A methionine stands out from a helix near the end of the target, a greasy side chain among polar neighbours: lysine, glutamines and asparagine. The target is a phage tail assembly protein from Bacillales, possibly a single domain of it, and the binder is a helical miniprotein of 81 residues. Nothing here is measured: all structures and binding effects are computed predictions.

Target sequence: MTENKNIFKLSKSVNFDGKEYTELTLAFGELTGSDILAAEAQYLGTGGQPTVLETSKRFQAITAAKVAKVPVELIYQLSAKDFSKITMQVQNFLLA

Starting binder: SPLERRIRRARREMRRLRREARENGADEEDFELRANYVDNLLDRAEQVDPRKARALIADAERTIQEVRALIAEARLRNALQ

At the outset, the binder's second helix lies against that methionine, Met88, and the target's nearby Lys85, Gln89, Gln91, Asn92 and Leu95. Its third helix meets a target loop at Thr51 and Val52. Each round makes one substitution in the incumbent, the best design so far, and is judged against it.

## Round 1: Lys52Leu

The binder's Lys52, on helix 3, rests against the target's Val52. With Lys52Leu, predicted affinity is lower, so the starting design remains the incumbent. Leucine still touches the valine, but the binder's Leu56 no longer does. The branched side chain may disturb how the two share this patch.

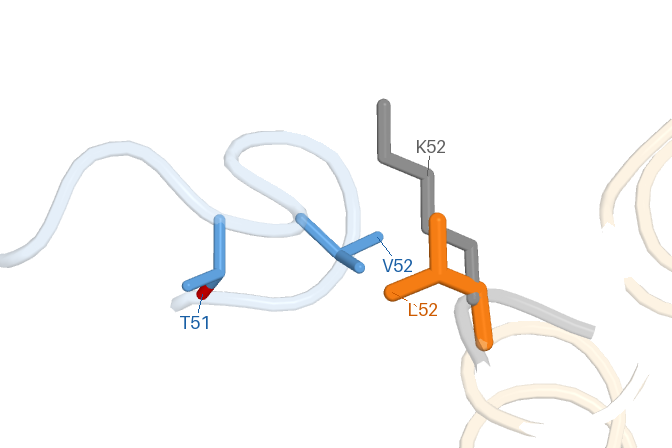
Lys52Leu beside the target's Thr51 and Val52, with the old side chain gray, the new one orange and target residues blue. In every panel, a dashed line is a polar contact in that particular model; the discussion ignores those that don't recur across predictions.

## Round 2: Asn36Thr

Asn36, on the binder's helix 2, only grazes the target's Asn92. Asn36Thr improves the modelled interface and is carried forward. Threonine packs against Asn92, and the binder's Tyr37 gains a hydrogen bond to the target's Lys57. A compact, branched side chain probably fits this spot more snugly.

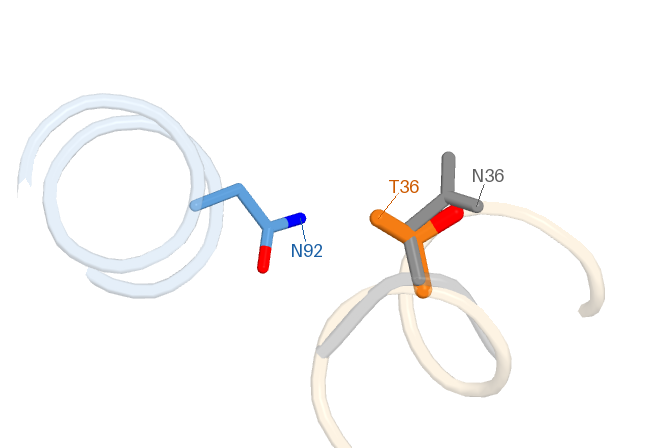
Asn36Thr with the target's Asn92.

## Round 3: Glu28Arg

Glu28Arg reverses the charge of a helix 2 residue that has no lasting contact with the target. Predicted affinity is essentially unchanged, and the incumbent stays. Arginine finds no partner either. The Tyr37 bond to the target's Lys57 disappears, which suggests that it contributes little.

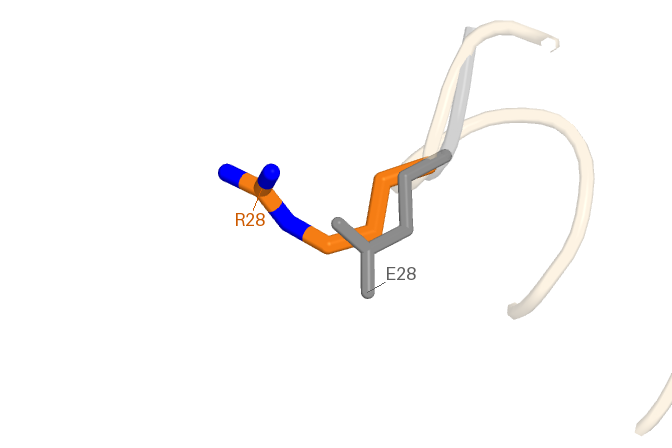
Glu28Arg, with no target residue near enough to draw.

## Round 4: Leu41Asn

The binder's Leu41, on helix 2, brushes the target's Thr55, Gln91 and Leu95. With Leu41Asn the modelled interface improves greatly, making this the new incumbent. Asparagine hydrogen-bonds to Gln91, and so now does the binder's Asp59. The binder's Tyr37 also settles against the target's Asn92, and its Arg51 against Thr51, while hydrogen bonds from Tyr37 to Lys57 and from Asn40 to Asn92 are lost. Glutamine's amide can both donate and accept hydrogen bonds, so small polar partners likely suit it better than a loosely fitting leucine.

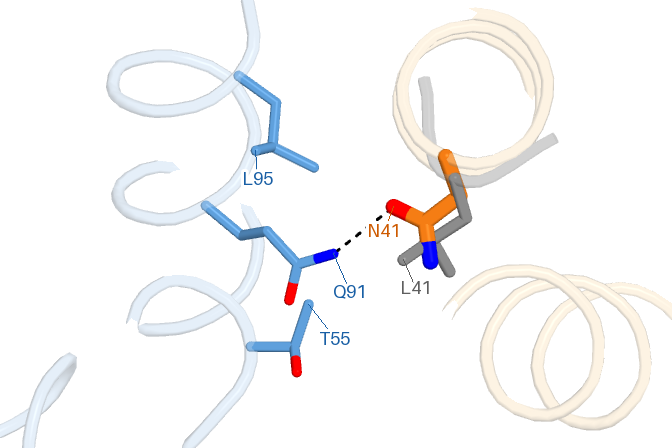
Leu41Asn among the target's Thr55, Gln91 and Leu95.

## Round 5: Glu28Arg

Glu28Arg is now tried on the new incumbent, where the glutamate still lacks a steady target partner. The modelled interface holds level, and the substitution is not kept. Arginine again makes no stable contact, so this charge seems too remote to matter.

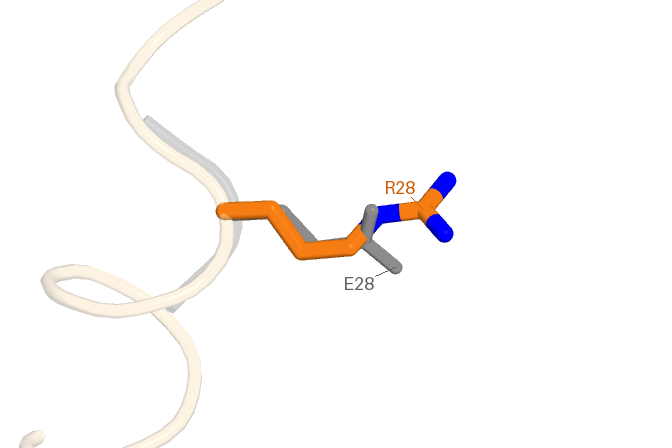
Glu28Arg, with no target residue in drawing range.

## Round 6: Pro2Tyr

Pro2, at the start of the binder's helix 1, does not engage the target. Pro2Tyr leaves predicted affinity about the same and is set aside. Tyrosine stays out of contact too, presumably leaving its ring nothing to contribute.

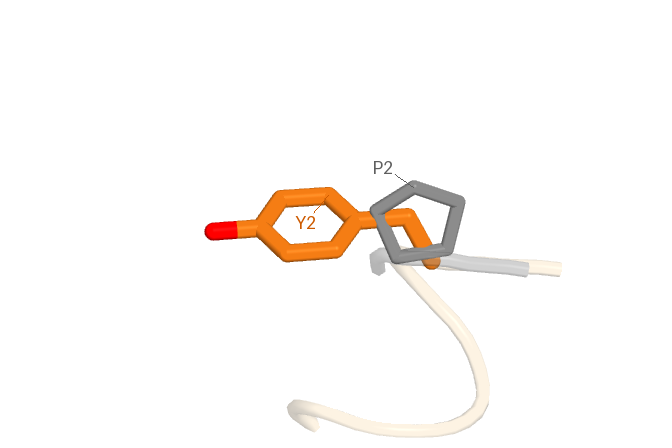
Pro2Tyr, with no target residue close enough to show.

## Round 7: Leu33Ile

On helix 2, the binder's Leu33 nestles against the target's Lys85, Met88 and Gln89, with a backbone hydrogen bond to Asn92. Predicted affinity is much lower with Leu33Ile, which is dropped. Isoleucine keeps these partners, and the binder's Glu29 even gains a salt bridge to Lys85, so the contacts do not explain the loss. Branching nearer the backbone may fit the surface or the helix less well.

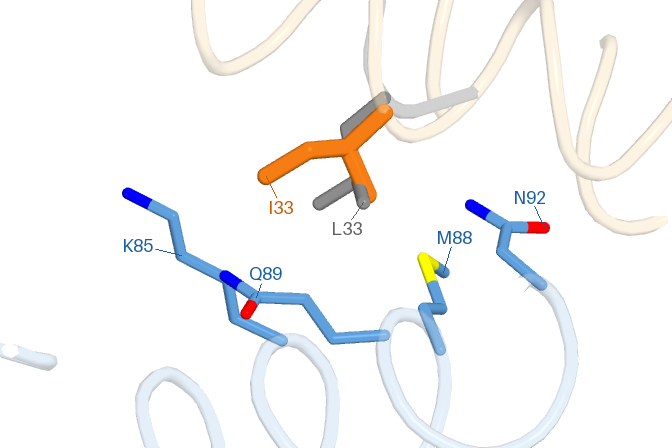
Leu33Ile with the target's Lys85, Met88, Gln89 and Asn92.

## Round 8: Leu33Arg

Leu33Arg replaces the same leucine, in its seat on the target's Lys85, Met88 and Gln89. The modelled interface deteriorates sharply, and leucine stays. Arginine brings a positive charge close to Lys85 and gives up Gln89. Elsewhere, Tyr37 stops packing on the target's Asn92, and Asp59 loses its bond to Gln91. Repulsion probably contributes, though the isoleucine result suggests that leucine's shape matters too.

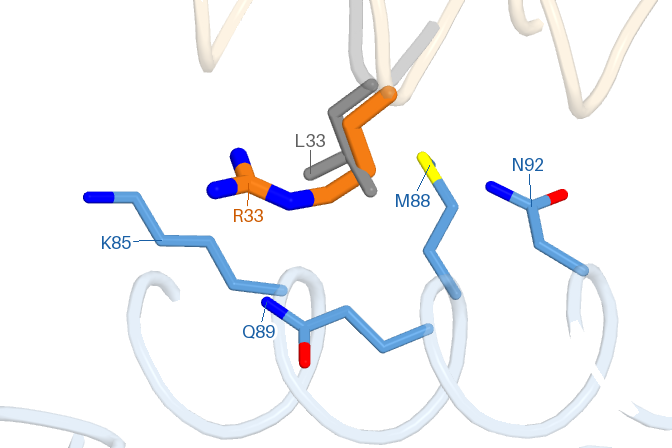
Leu33Arg with the target's Lys85, Met88, Gln89 and Asn92.

## Round 9: Ala55Val

Ala55, on the binder's helix 3, scarcely reaches the target's Thr51 and Val52. Ala55Val gives higher predicted affinity and joins the incumbent. Valine packs against both loop residues, its extra methyl groups apparently filling space that alanine leaves open.

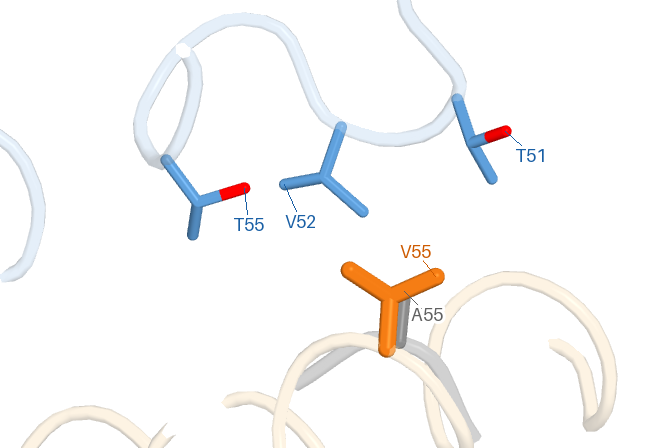
Ala55Val near the target's Thr51, Val52 and Thr55.

## Round 10: Asn40Arg

The binder's Asn40, on helix 2, hydrogen-bonds to the backbone of the target's Asn92 and leans on Leu95. Asn40Arg makes no appreciable difference to predicted affinity and is not adopted. Arginine keeps the bond and spreads over Asn92, Leu95 and Ala96. More contact at the target's very end evidently need not help.

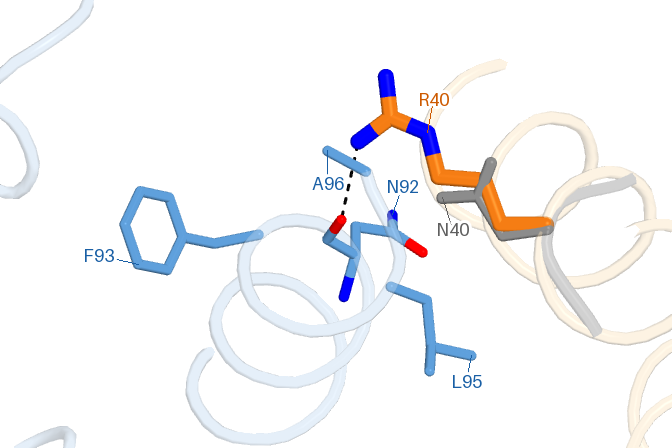
Asn40Arg with the target's Asn92, Phe93, Leu95 and Ala96.

## Round 11: Leu56His

Leu56, on the binder's helix 3, sits against the target's Val52. The modelled interface deteriorates with Leu56His, so the incumbent stands. Histidine touches both Val52 and Leu95, and the binder's Asn40 gains a hydrogen bond to Asn92. Even so, a polar ring is probably a poorer match than leucine for these hydrocarbon side chains.

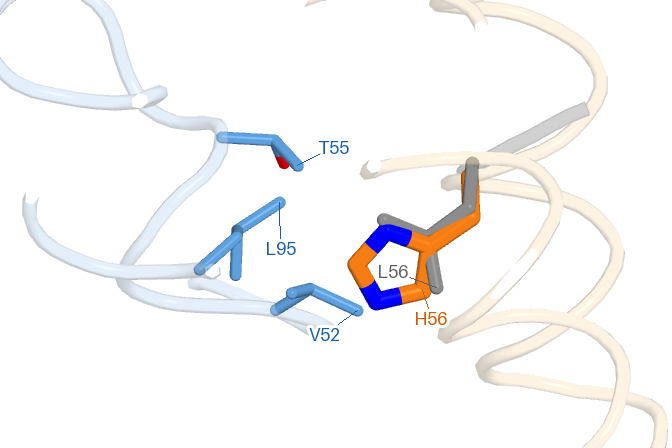
Leu56His among the target's Val52, Thr55 and Leu95.

## Round 12: Arg44Asn

The binder's Arg44, on helix 2, forms a salt bridge with the target's Glu54 and lies against Leu95. After Arg44Asn, predicted affinity is about level, and arginine is retained. Asparagine gives up the salt bridge but still touches Leu95 and hydrogen-bonds to its backbone. One polar interaction may simply offset the other.

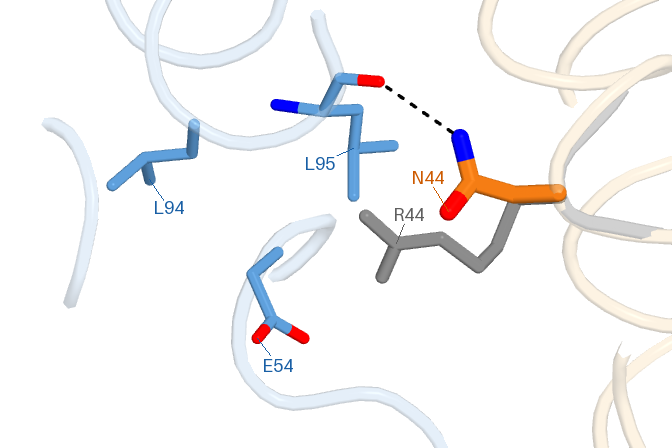
Arg44Asn with the target's Glu54, Leu94 and Leu95.

## Round 13: Asp59Glu

Asp59Glu lengthens the helix 3 side chain that hydrogen-bonds to the target's Gln91. Predicted affinity is far lower, and the substitution is discarded. Glutamate holds no steady contact, and the binder's Tyr37 loses its packing on Asn92. Since the charge is the same, the extra methylene probably misplaces the carboxylate.

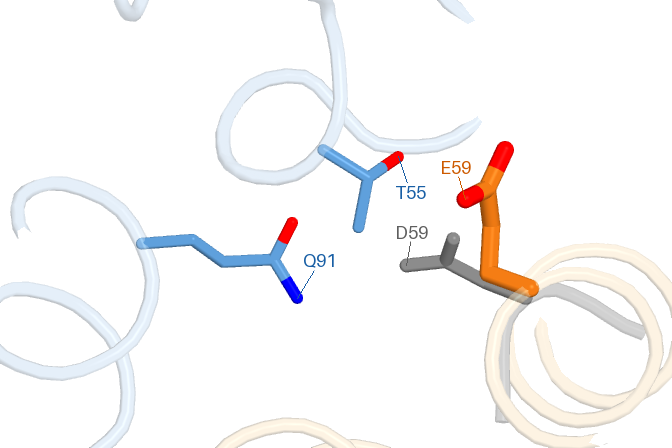
Asp59Glu near the target's Thr55 and Gln91.

## Round 14: Asp59Asn

Asp59Asn keeps the size of this partner of the target's Gln91 but removes its charge. The modelled interface deteriorates, though less than with glutamate, and aspartate stays. Asparagine loses the bond and merely skims the target's Thr55. Together, the two variants suggest that both short reach and a carboxylate are needed.

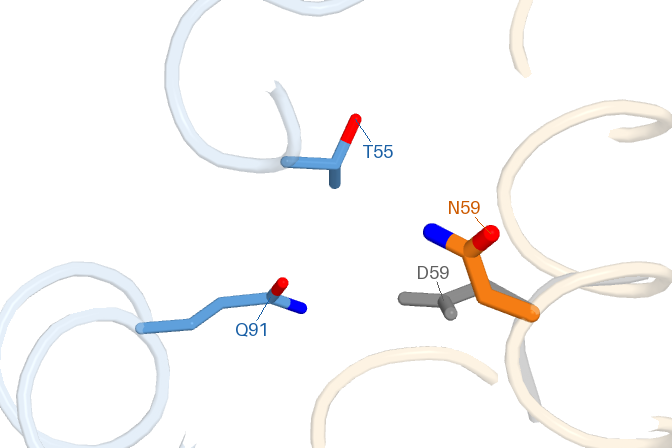
Asp59Asn near the target's Thr55 and Gln91.

## Round 15: Leu56Gln

Leu56Gln returns to the binder leucine resting on the target's Val52. Predicted affinity is much lower, and leucine is kept. Glutamine contacts the target's Val52 and Thr55, and Asn40 gains a bond to Asn92, but Asp59 loses its bond to Gln91. As with histidine, polarity seems unwelcome here, and disturbing Asp59 may explain the steeper fall.

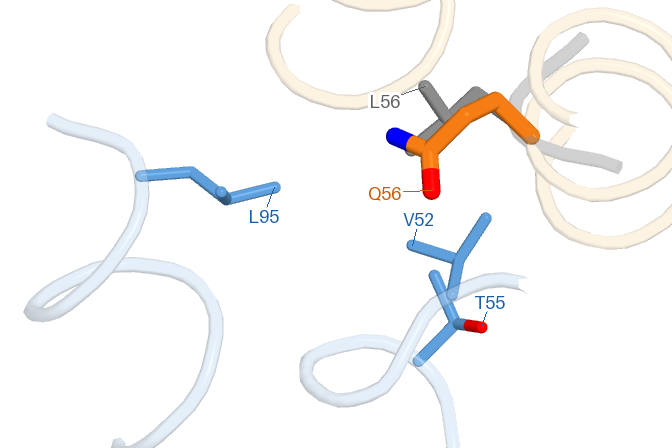
Leu56Gln among the target's Val52, Thr55 and Leu95.

## Round 16: Asn40Leu

Asn40Leu removes the binder amide that bonds to the target's Asn92 backbone and touches Leu95. The modelled interface is about as good as before, and the incumbent remains. Leucine covers Asn92, Leu95 and Ala96 without that bond. With arginine also tolerated, this position appears permissive.

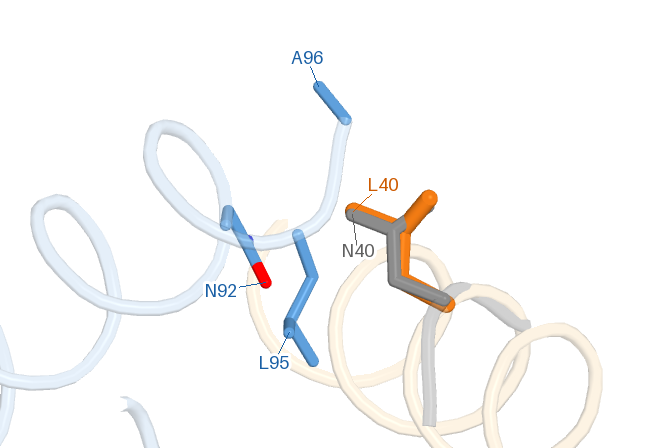
Asn40Leu with the target's Asn92, Leu95 and Ala96.

## Round 17: Tyr37Phe

The binder's Tyr37, on helix 2, lies across the target's Met88, Gln91 and Asn92, with a hydrogen bond to Gln91 and a backbone one to Asn92. Tyr37Phe leaves predicted affinity roughly where it is, and tyrosine stays. Phenylalanine loses only the Gln91 bond, suggesting that the hydroxyl is dispensable while the ring supplies the packing.

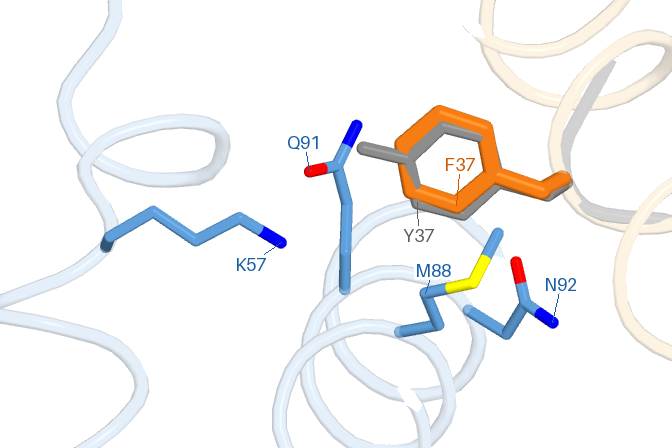
Tyr37Phe with the target's Lys57, Met88, Gln91 and Asn92.

## What the predictions favor

The best design carries Asn36Thr, Leu41Asn and Ala55Val. Its interface is confidently modelled, and its predicted affinity is far higher than at the start.

Final binder: SPLERRIRRARREMRRLRREARENGADEEDFELRATYVDNNLDRAEQVDPRKARVLIADAERTIQEVRALIAEARLRNALQ

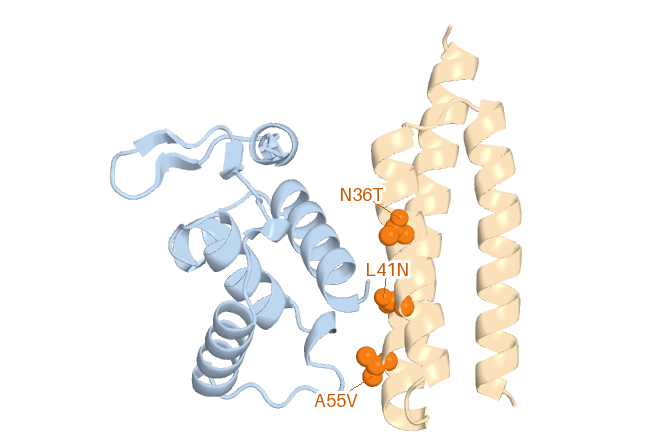
The final complex, with the target pale blue, the binder pale orange and side chains that differ from the start as orange spheres.

Along the target's helix, the predictions favor leucine at binder position 33 against Lys85, Met88 and Gln89, a compact threonine at 36 against Asn92, and either tyrosine or phenylalanine at 37 over Met88. The target's Gln91 is best served by short polar partners, Asn41 and Asp59. At the loop bearing Thr51 and Val52, the models prefer hydrophobic Val55 and Leu56, with lysine retained at 52. The binder's Asp30 pairs with Lys85, its Arg34 touches Met88 and its Arg51 touches Thr51, but these are untested.

Binder positions 40 and 44 tolerate the alternatives tried, and the changes at 2 and 28 have little effect. The predictions argue against isoleucine or a positive charge at 33, a return to leucine at 41, leucine at 52, polar side chains at 56, and lengthening or neutralizing the aspartate at 59.